The starting design was a nanobody (VHH) of 114 residues that found no reliable position on its target, a nucleotidyltransferase domain-containing protein from Sphingobacteriaceae.

Target sequence: MNEQNDQRYVDIIKSIVLKQVPLDSYTVFLFGSRAVGNAHPMSDIDIGFMGTAALPVGVKARIEEEIDESVVPFHVDLVDFYQVTEAFKEEALKKTVIWNLPKSLLQNG

Starting nanobody: QVQLVESGGGLVQVGGSLRLSCVVSGSISVKYPQGWYRQAPGKRREMVADIGKDGRTNYAGSVKGRFTISRDNAKKTSYLQMNNVKPEDTGVYYCRLDIGIWYWGQGTQVTVSS

Every structure and binding outcome here was computed, and nothing was measured. Residues are numbered sequentially along each chain, not by an antibody scheme. Each design was made from the baseline, the best design up to that point, and compared with it.

## Design 1: Y32V and I99V

Y32V replaced an aromatic ring in the nanobody's CDR1 loop with a small branched side chain, and I99V trimmed a carbon in CDR3. With the starting placement uncertain, neither old residue had known partners. Predicted binding was worse than that of the baseline. The placement stayed uncertain, so no contact explained the drop, and neither swap could be blamed alone.

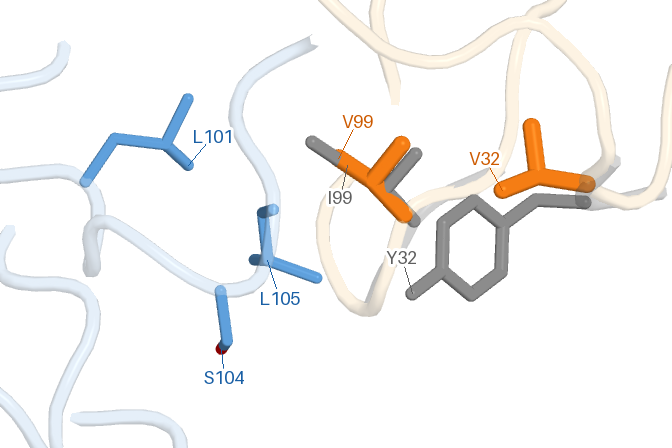
Y32V and I99V are shown with old side chains in gray, new ones in orange, and target Leu101, Ser104 and Leu105 in blue. Each close-up shows one of several predicted models, with close polar atoms joined by dashes; only those that persist from model to model count as bonds in the text.

## Design 2: W102I

W102I exchanged a broad CDR3 tryptophan, whose contacts were unknown, for a smaller aliphatic residue. Relative to the baseline, it made the modelled interaction weaker. Losing aromatic surface may have mattered, but there was no dependable complex to confirm it.

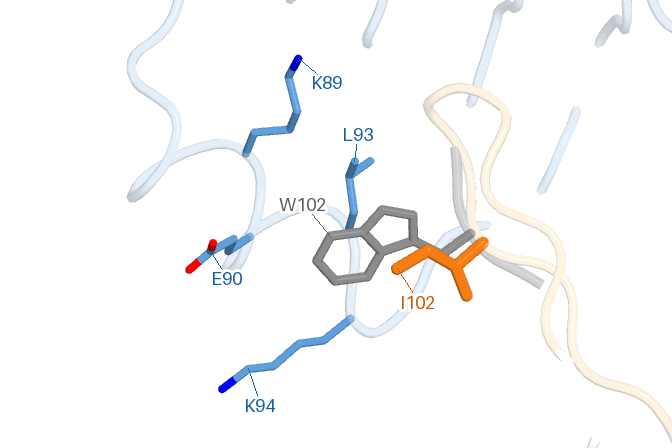
W102I is shown with target Lys89, Glu90, Leu93 and Lys94.

## Design 3: Y32S and I101L

Y32S put a small polar residue in CDR1, while I101L moved a side-chain branch in CDR3. Neither original residue had established contacts. The pair rendered the nanobody less sticky toward the target in the prediction. Its position remained unsettled, leaving the cause open.

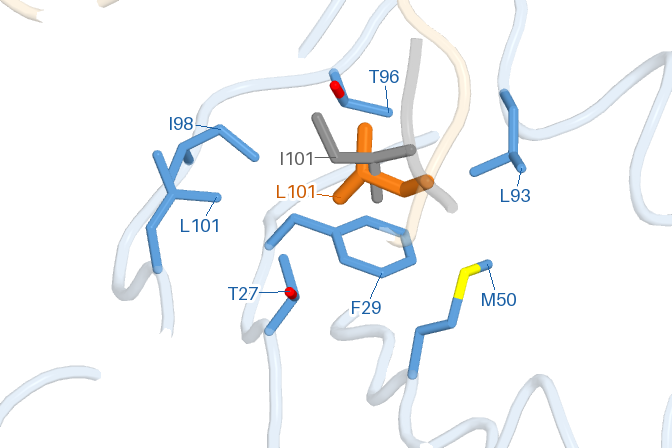
I101L is shown among target Thr27, Phe29, Met50, Leu93 and Ile98.

## Design 4: I101E and W102Y

I101E introduced a negative charge and W102Y a smaller aromatic ring, at adjacent CDR3 positions with no assigned partners. Binding was computed to be worse than the baseline's. No trustworthy placement emerged. Burying a glutamate is generally costly, but whether that happened here was unclear.

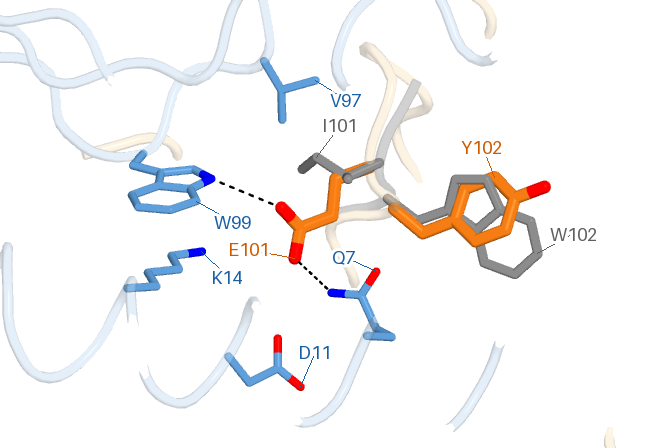
I101E and W102Y are shown near target Gln7, Asp11, Lys14, Val97 and Trp99, with the old binder laid onto the new pose.

## Design 5: I101F and W102Y

I101F and W102Y placed aromatic rings side by side at the same positions, whose original contacts remained undefined. Compared with the baseline, the predicted interaction was weaker. The complex was again uncertain, but keeping nanobody position 101 hydrophobic was evidently not enough in this pairing.

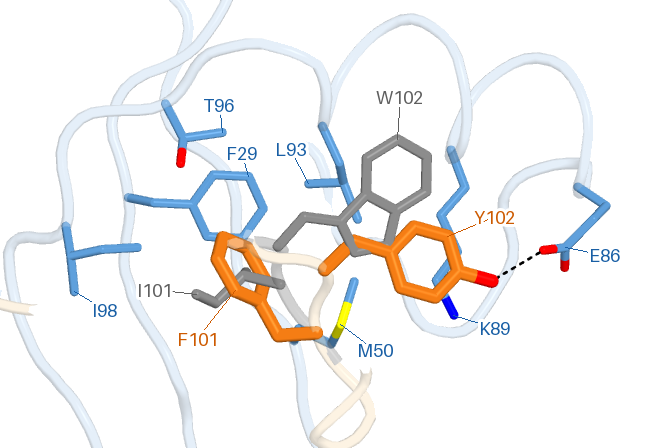
I101F and W102Y are shown with target Phe29, Met50, Glu86, Lys89 and Leu93.

## Design 6: I99K and G100Y

I99K added a positive charge to CDR3, and G100Y put a large ring in place of glycine. What the old residues touched was unknown. The swaps left the nanobody less sticky in the model. Without a settled position, the effects of charge, bulk and flexibility could not be told apart.

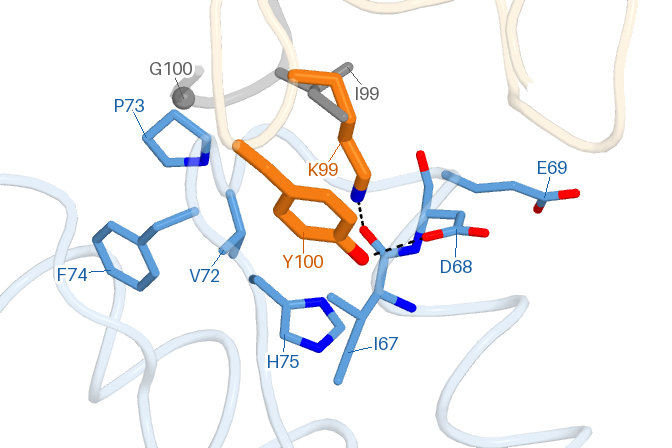
I99K and G100Y are shown near target Asp68, Glu69, Phe74 and His75, with the old binder laid onto the new pose.

## Design 7: I101L

I101L came alone this time, replacing an isoleucine with no defined partners by its isomer. Predicted binding fell below that of the baseline. No reliable contacts appeared, but since size and hydrophobicity hardly changed, the position seemed sensitive to where the side chain branches.

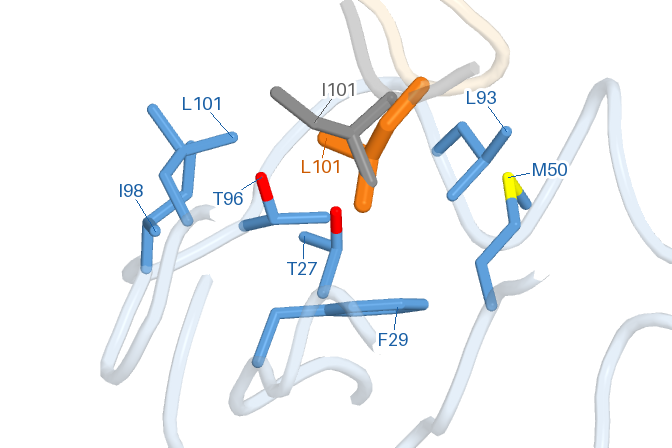
I101L is shown with target Phe29, Met50, Leu93, Thr96 and Ile98.

## Design 8: S27P and G100T

S27P brought proline into CDR1, and G100T brought a branched residue into CDR3. Neither old residue could be placed against the target. Relative to the baseline, the computed interaction weakened. Both swaps restrict the backbone, a possible cause that the still doubtful placement could not confirm.

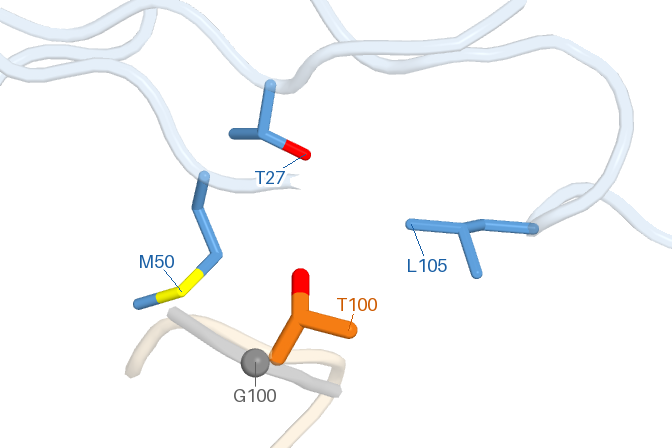
G100T is shown beside target Thr27, Met50 and Leu105.

## Design 9: G100A

G100A added only a methyl group to the CDR3 glycine, whose surroundings were unresolved. The nanobody was predicted to be less sticky, and it still lacked a convincing position. Alanine may have cost backbone freedom while offering little in return.

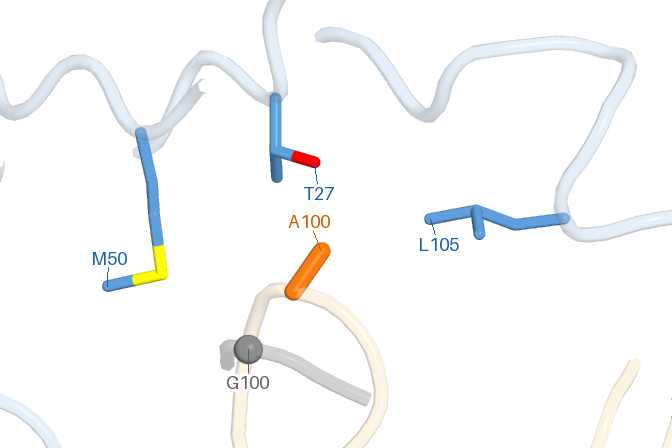
G100A is shown beside target Thr27, Met50 and Leu105.

## Design 10: G100H and I101Y

G100H and I101Y installed polar rings at two CDR3 positions without established contacts. Modelled binding was worse than that of the baseline. The complex was too uncertain to say why, and the starting design remained the baseline.

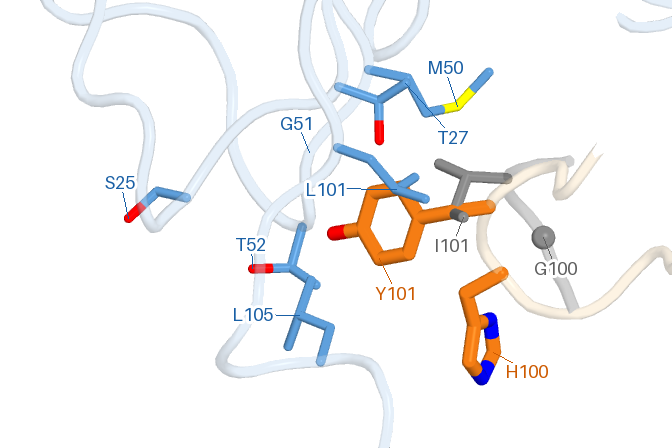
G100H and I101Y are shown near target Ser25, Thr27, Met50 and Leu105, with the old binder laid onto the new pose.

## Design 11: S27T

S27T added a methyl group to a CDR1 serine of unknown contacts. Relative to the baseline, it made the predicted interaction neither clearly stronger nor weaker. The new threonine only grazed target Leu106 and Asn108, probably too lightly to help, and the swap was not kept.

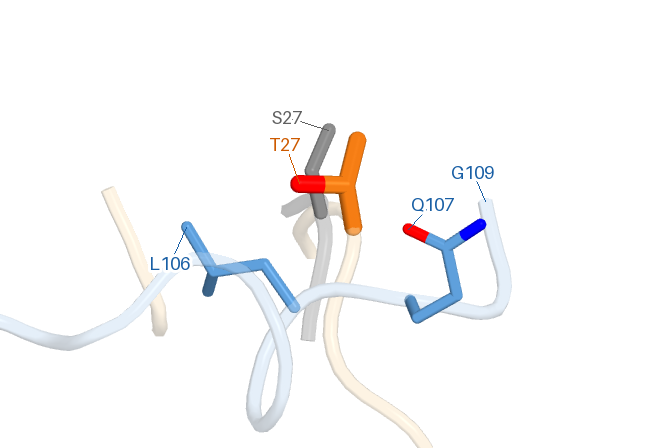
S27T is shown with target Leu106, Gln107 and Gly109.

## Design 12: S27N

S27N gave that same position an amide in place of the serine hydroxyl, which had no known partner. The swap rendered the nanobody stickier in the prediction, and this design became the baseline.

Nanobody Asn27 rested against target Leu106 and hydrogen-bonded to the backbone of target Gln107. Loops often leave backbone groups available for pairing, and asparagine plausibly reached one that the shorter serine and threonine could not use well.

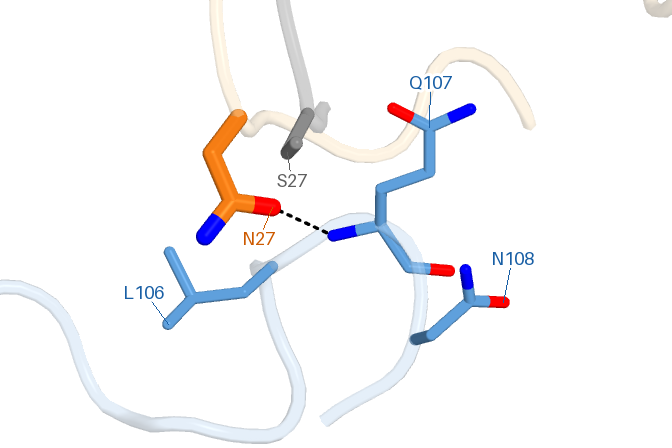
S27N is shown with target Leu106, Gln107 and Asn108.

## Design 13: Y32L

Y32L replaced the CDR1 tyrosine that lay against target Leu105. Predicted binding was better than that of the baseline, and the swap was carried forward.

The leucine itself only brushed target Leu105, but contacts shifted elsewhere. Nanobody Arg44, in the framework, gained a salt bridge with target Glu90. Nanobody Ile99 formed a backbone hydrogen bond to target Thr27 and took over the packing against target Ile98 from nanobody Ile101. Meanwhile, nanobody Lys76 lost its hydrogen bond to target Gln107. Leucine may have let the whole binder settle differently. Smaller size was not a general recipe, since valine and serine here had belonged to poorer double swaps.

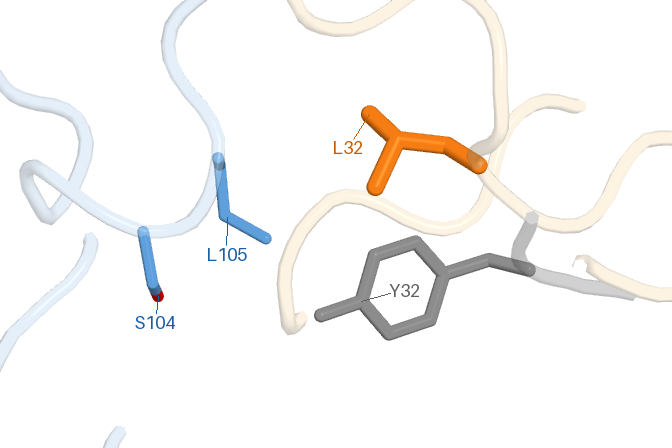
Y32L is shown beside target Ser104 and Leu105.

## Design 14: S29R and I101Y

S29R changed a CDR1 serine whose backbone hydrogen-bonded to that of target Leu105. I101Y changed a CDR3 isoleucine nestled among target Thr27, Phe29, Met50 and Leu93. Relative to the baseline, the pair made the modelled interaction far weaker and was dropped.

The nanobody no longer had a dependable placement. Tyrosine may have been too large and polar for that mostly hydrophobic patch, or arginine may have disturbed CDR1. The two effects could not be separated.

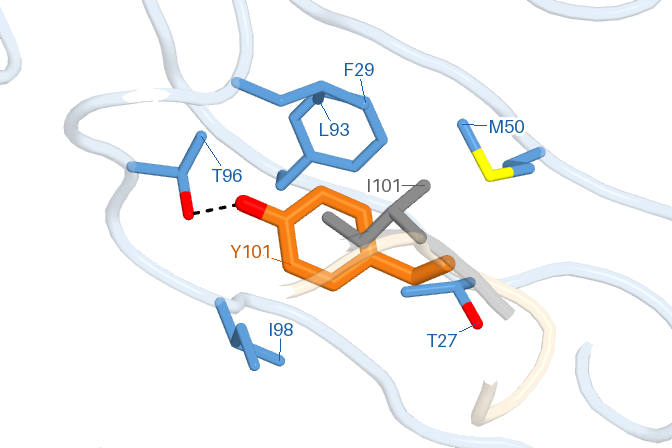
I101Y is shown among target Thr27, Phe29, Met50 and Leu93.

## Design 15: I28V and I99L

I28V shortened a CDR1 residue that leaned on target Leu101. I99L reshaped a CDR3 residue that contacted target Ile98 and Leu101 and made a backbone hydrogen bond to target Thr27. Together they rendered the nanobody stickier in the model, and both entered the baseline.

Nanobody Val28 lightly touched target Leu101, Leu105, Leu106 and Gln107, while nanobody Leu99 kept its predecessor's contacts. Nanobody Leu32 now sat snugly against target Leu105. A closer fit among these aliphatic side chains was a likely reason, though neither swap was tested alone.

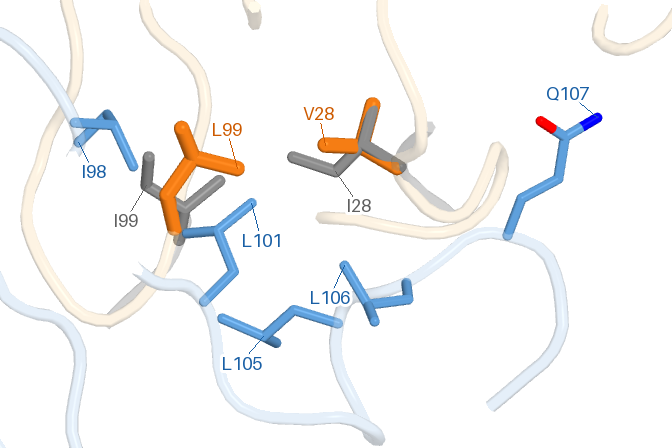
I28V and I99L are shown with target Ile98, Leu101, Leu105, Leu106 and Gln107.

## Design 16: G52S and G100Q

G52S altered a CDR2 glycine with no lasting target contact, and G100Q altered a CDR3 glycine that skimmed target Thr27, Met50 and Leu105. Computed binding surpassed that of the baseline, so both swaps were kept.

Nanobody Gln100 hydrogen-bonded to target Thr27 and to the backbones of target Ser25 and Met50, and it lay against target Pro102. Its flexible arm and terminal amide may have reached polar groups that alanine, threonine and the rigid rings tried earlier could not use as well. Nanobody Ser52 still made no consistent contact. That pointed toward glutamine as the cause, without excluding an indirect contribution from serine.

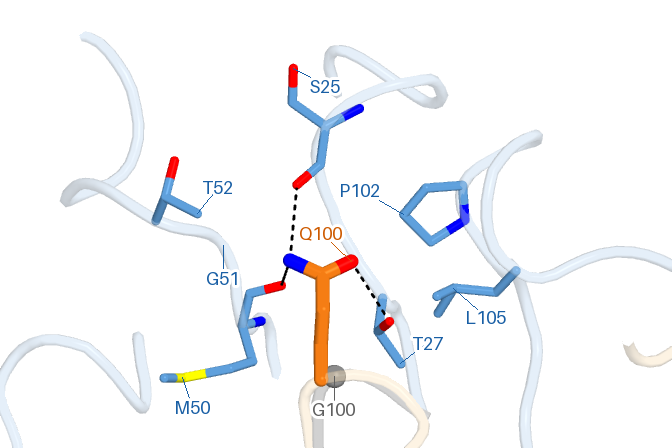
G100Q is shown with target Ser25, Thr27, Met50, Pro102 and Leu105.

## Design 17: V28P

V28P put proline in place of the CDR1 valine that lightly touched target Leu101, Leu105, Leu106 and Gln107. Against the baseline, it made the predicted interaction far weaker, and valine stayed.

Proline grazed only target Leu106. On the nanobody, Asn27 lost its hydrogen bond to the target Gln107 backbone, Leu32 its packing against target Leu105, and Leu99 its backbone hydrogen bond to target Thr27. New contacts did not compensate: nanobody Leu99 met target Leu105, and nanobody Gln100 pressed against target Met50 and bonded to the target Thr27 backbone. Proline's constrained backbone probably reshaped CDR1, suggesting that a residue with little contact can matter by positioning its neighbours.

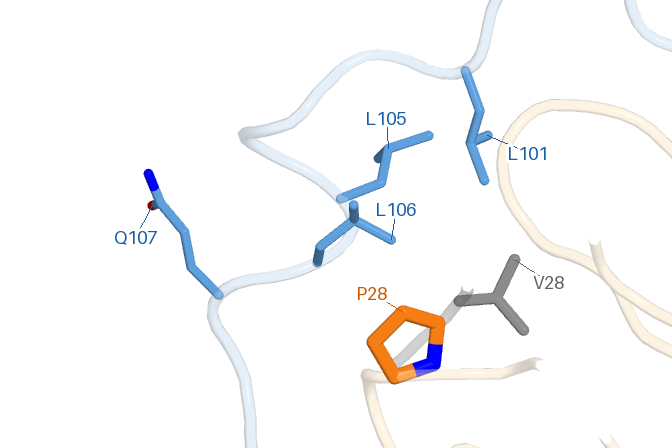
V28P is shown with target Leu101, Leu105, Leu106 and Gln107.

## Design 18: P33S and Q34M

P33S and Q34M changed two CDR1 residues that had no persistent contact with the target. They left the nanobody about as sticky as the baseline in the prediction and were not kept. The new residues did not engage the target either, which probably explained the tolerance, although nanobody Gln100 lost its hydrogen bond to the target Met50 backbone.

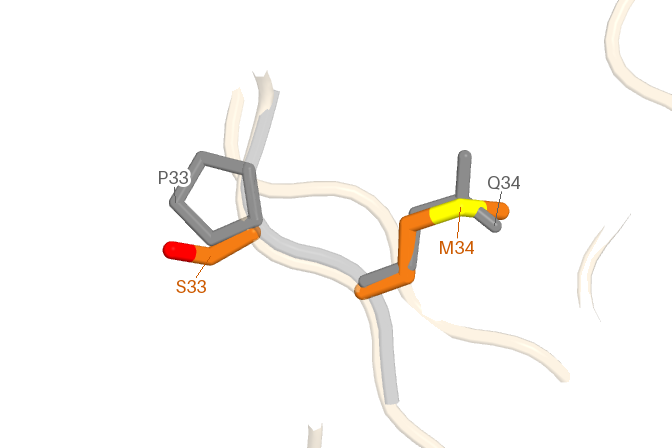
P33S and Q34M are shown with no target residue close enough to be drawn.

## The resulting nanobody

Design 16 was the best overall, carrying S27N, I28V, Y32L, G52S, I99L and G100Q. Its predicted binding was far better than that of the start, and its interface was modelled with confidence.

Final sequence: QVQLVESGGGLVQVGGSLRLSCVVSGNVSVKLPQGWYRQAPGKRREMVADISKDGRTNYAGSVKGRFTISRDNAKKTSYLQMNNVKPEDTGVYYCRLDLQIWYWGQGTQVTVSS

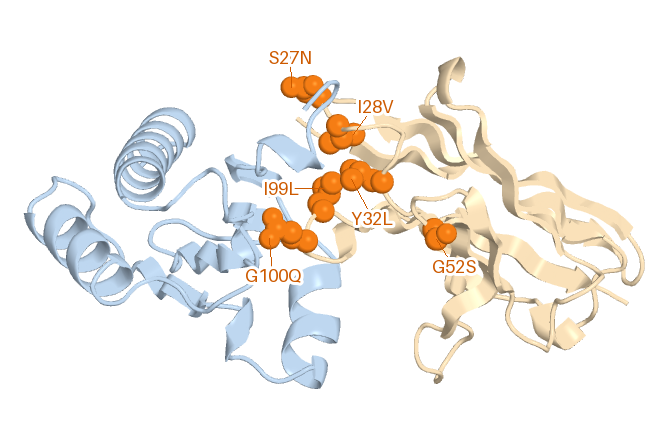
The whole final complex is shown with the target in pale blue, the nanobody in pale orange and the side chains that differ from the start as orange spheres.

In CDR3, the predictions favored aliphatic residues flanking a long polar one. The binder's Leu99 covered target Ile98 and Leu101 and made a backbone hydrogen bond to target Thr27, while its Ile101 fitted against target Thr27, Phe29, Met50 and Leu93. Between them, its Gln100 supplied hydrogen bonds to target Ser25, Thr27 and Met50. The binder extended this surface with aromatic Tyr103 on target Ile98, framework Trp104 on target Lys94, and positively charged Arg44 opposite target Glu90, though these positions were never varied.

In CDR1, the predictions favored a loop that followed the target's C-terminal stretch. That meant an amide at binder position 27 for the target Gln107 backbone, valine at 28, backbone pairing between binder Ser29 and target Leu105, and leucine at 32 against that same target leucine.

The predictions argued most strongly against proline at binder position 28, and in the starting design also against alanine at 100, leucine at 101 and isoleucine at 102. Charged or aromatic residues at binder position 101 appeared only in poorer double swaps, so the evidence against them was less direct, but every design that gave up that isoleucine was predicted to bind worse.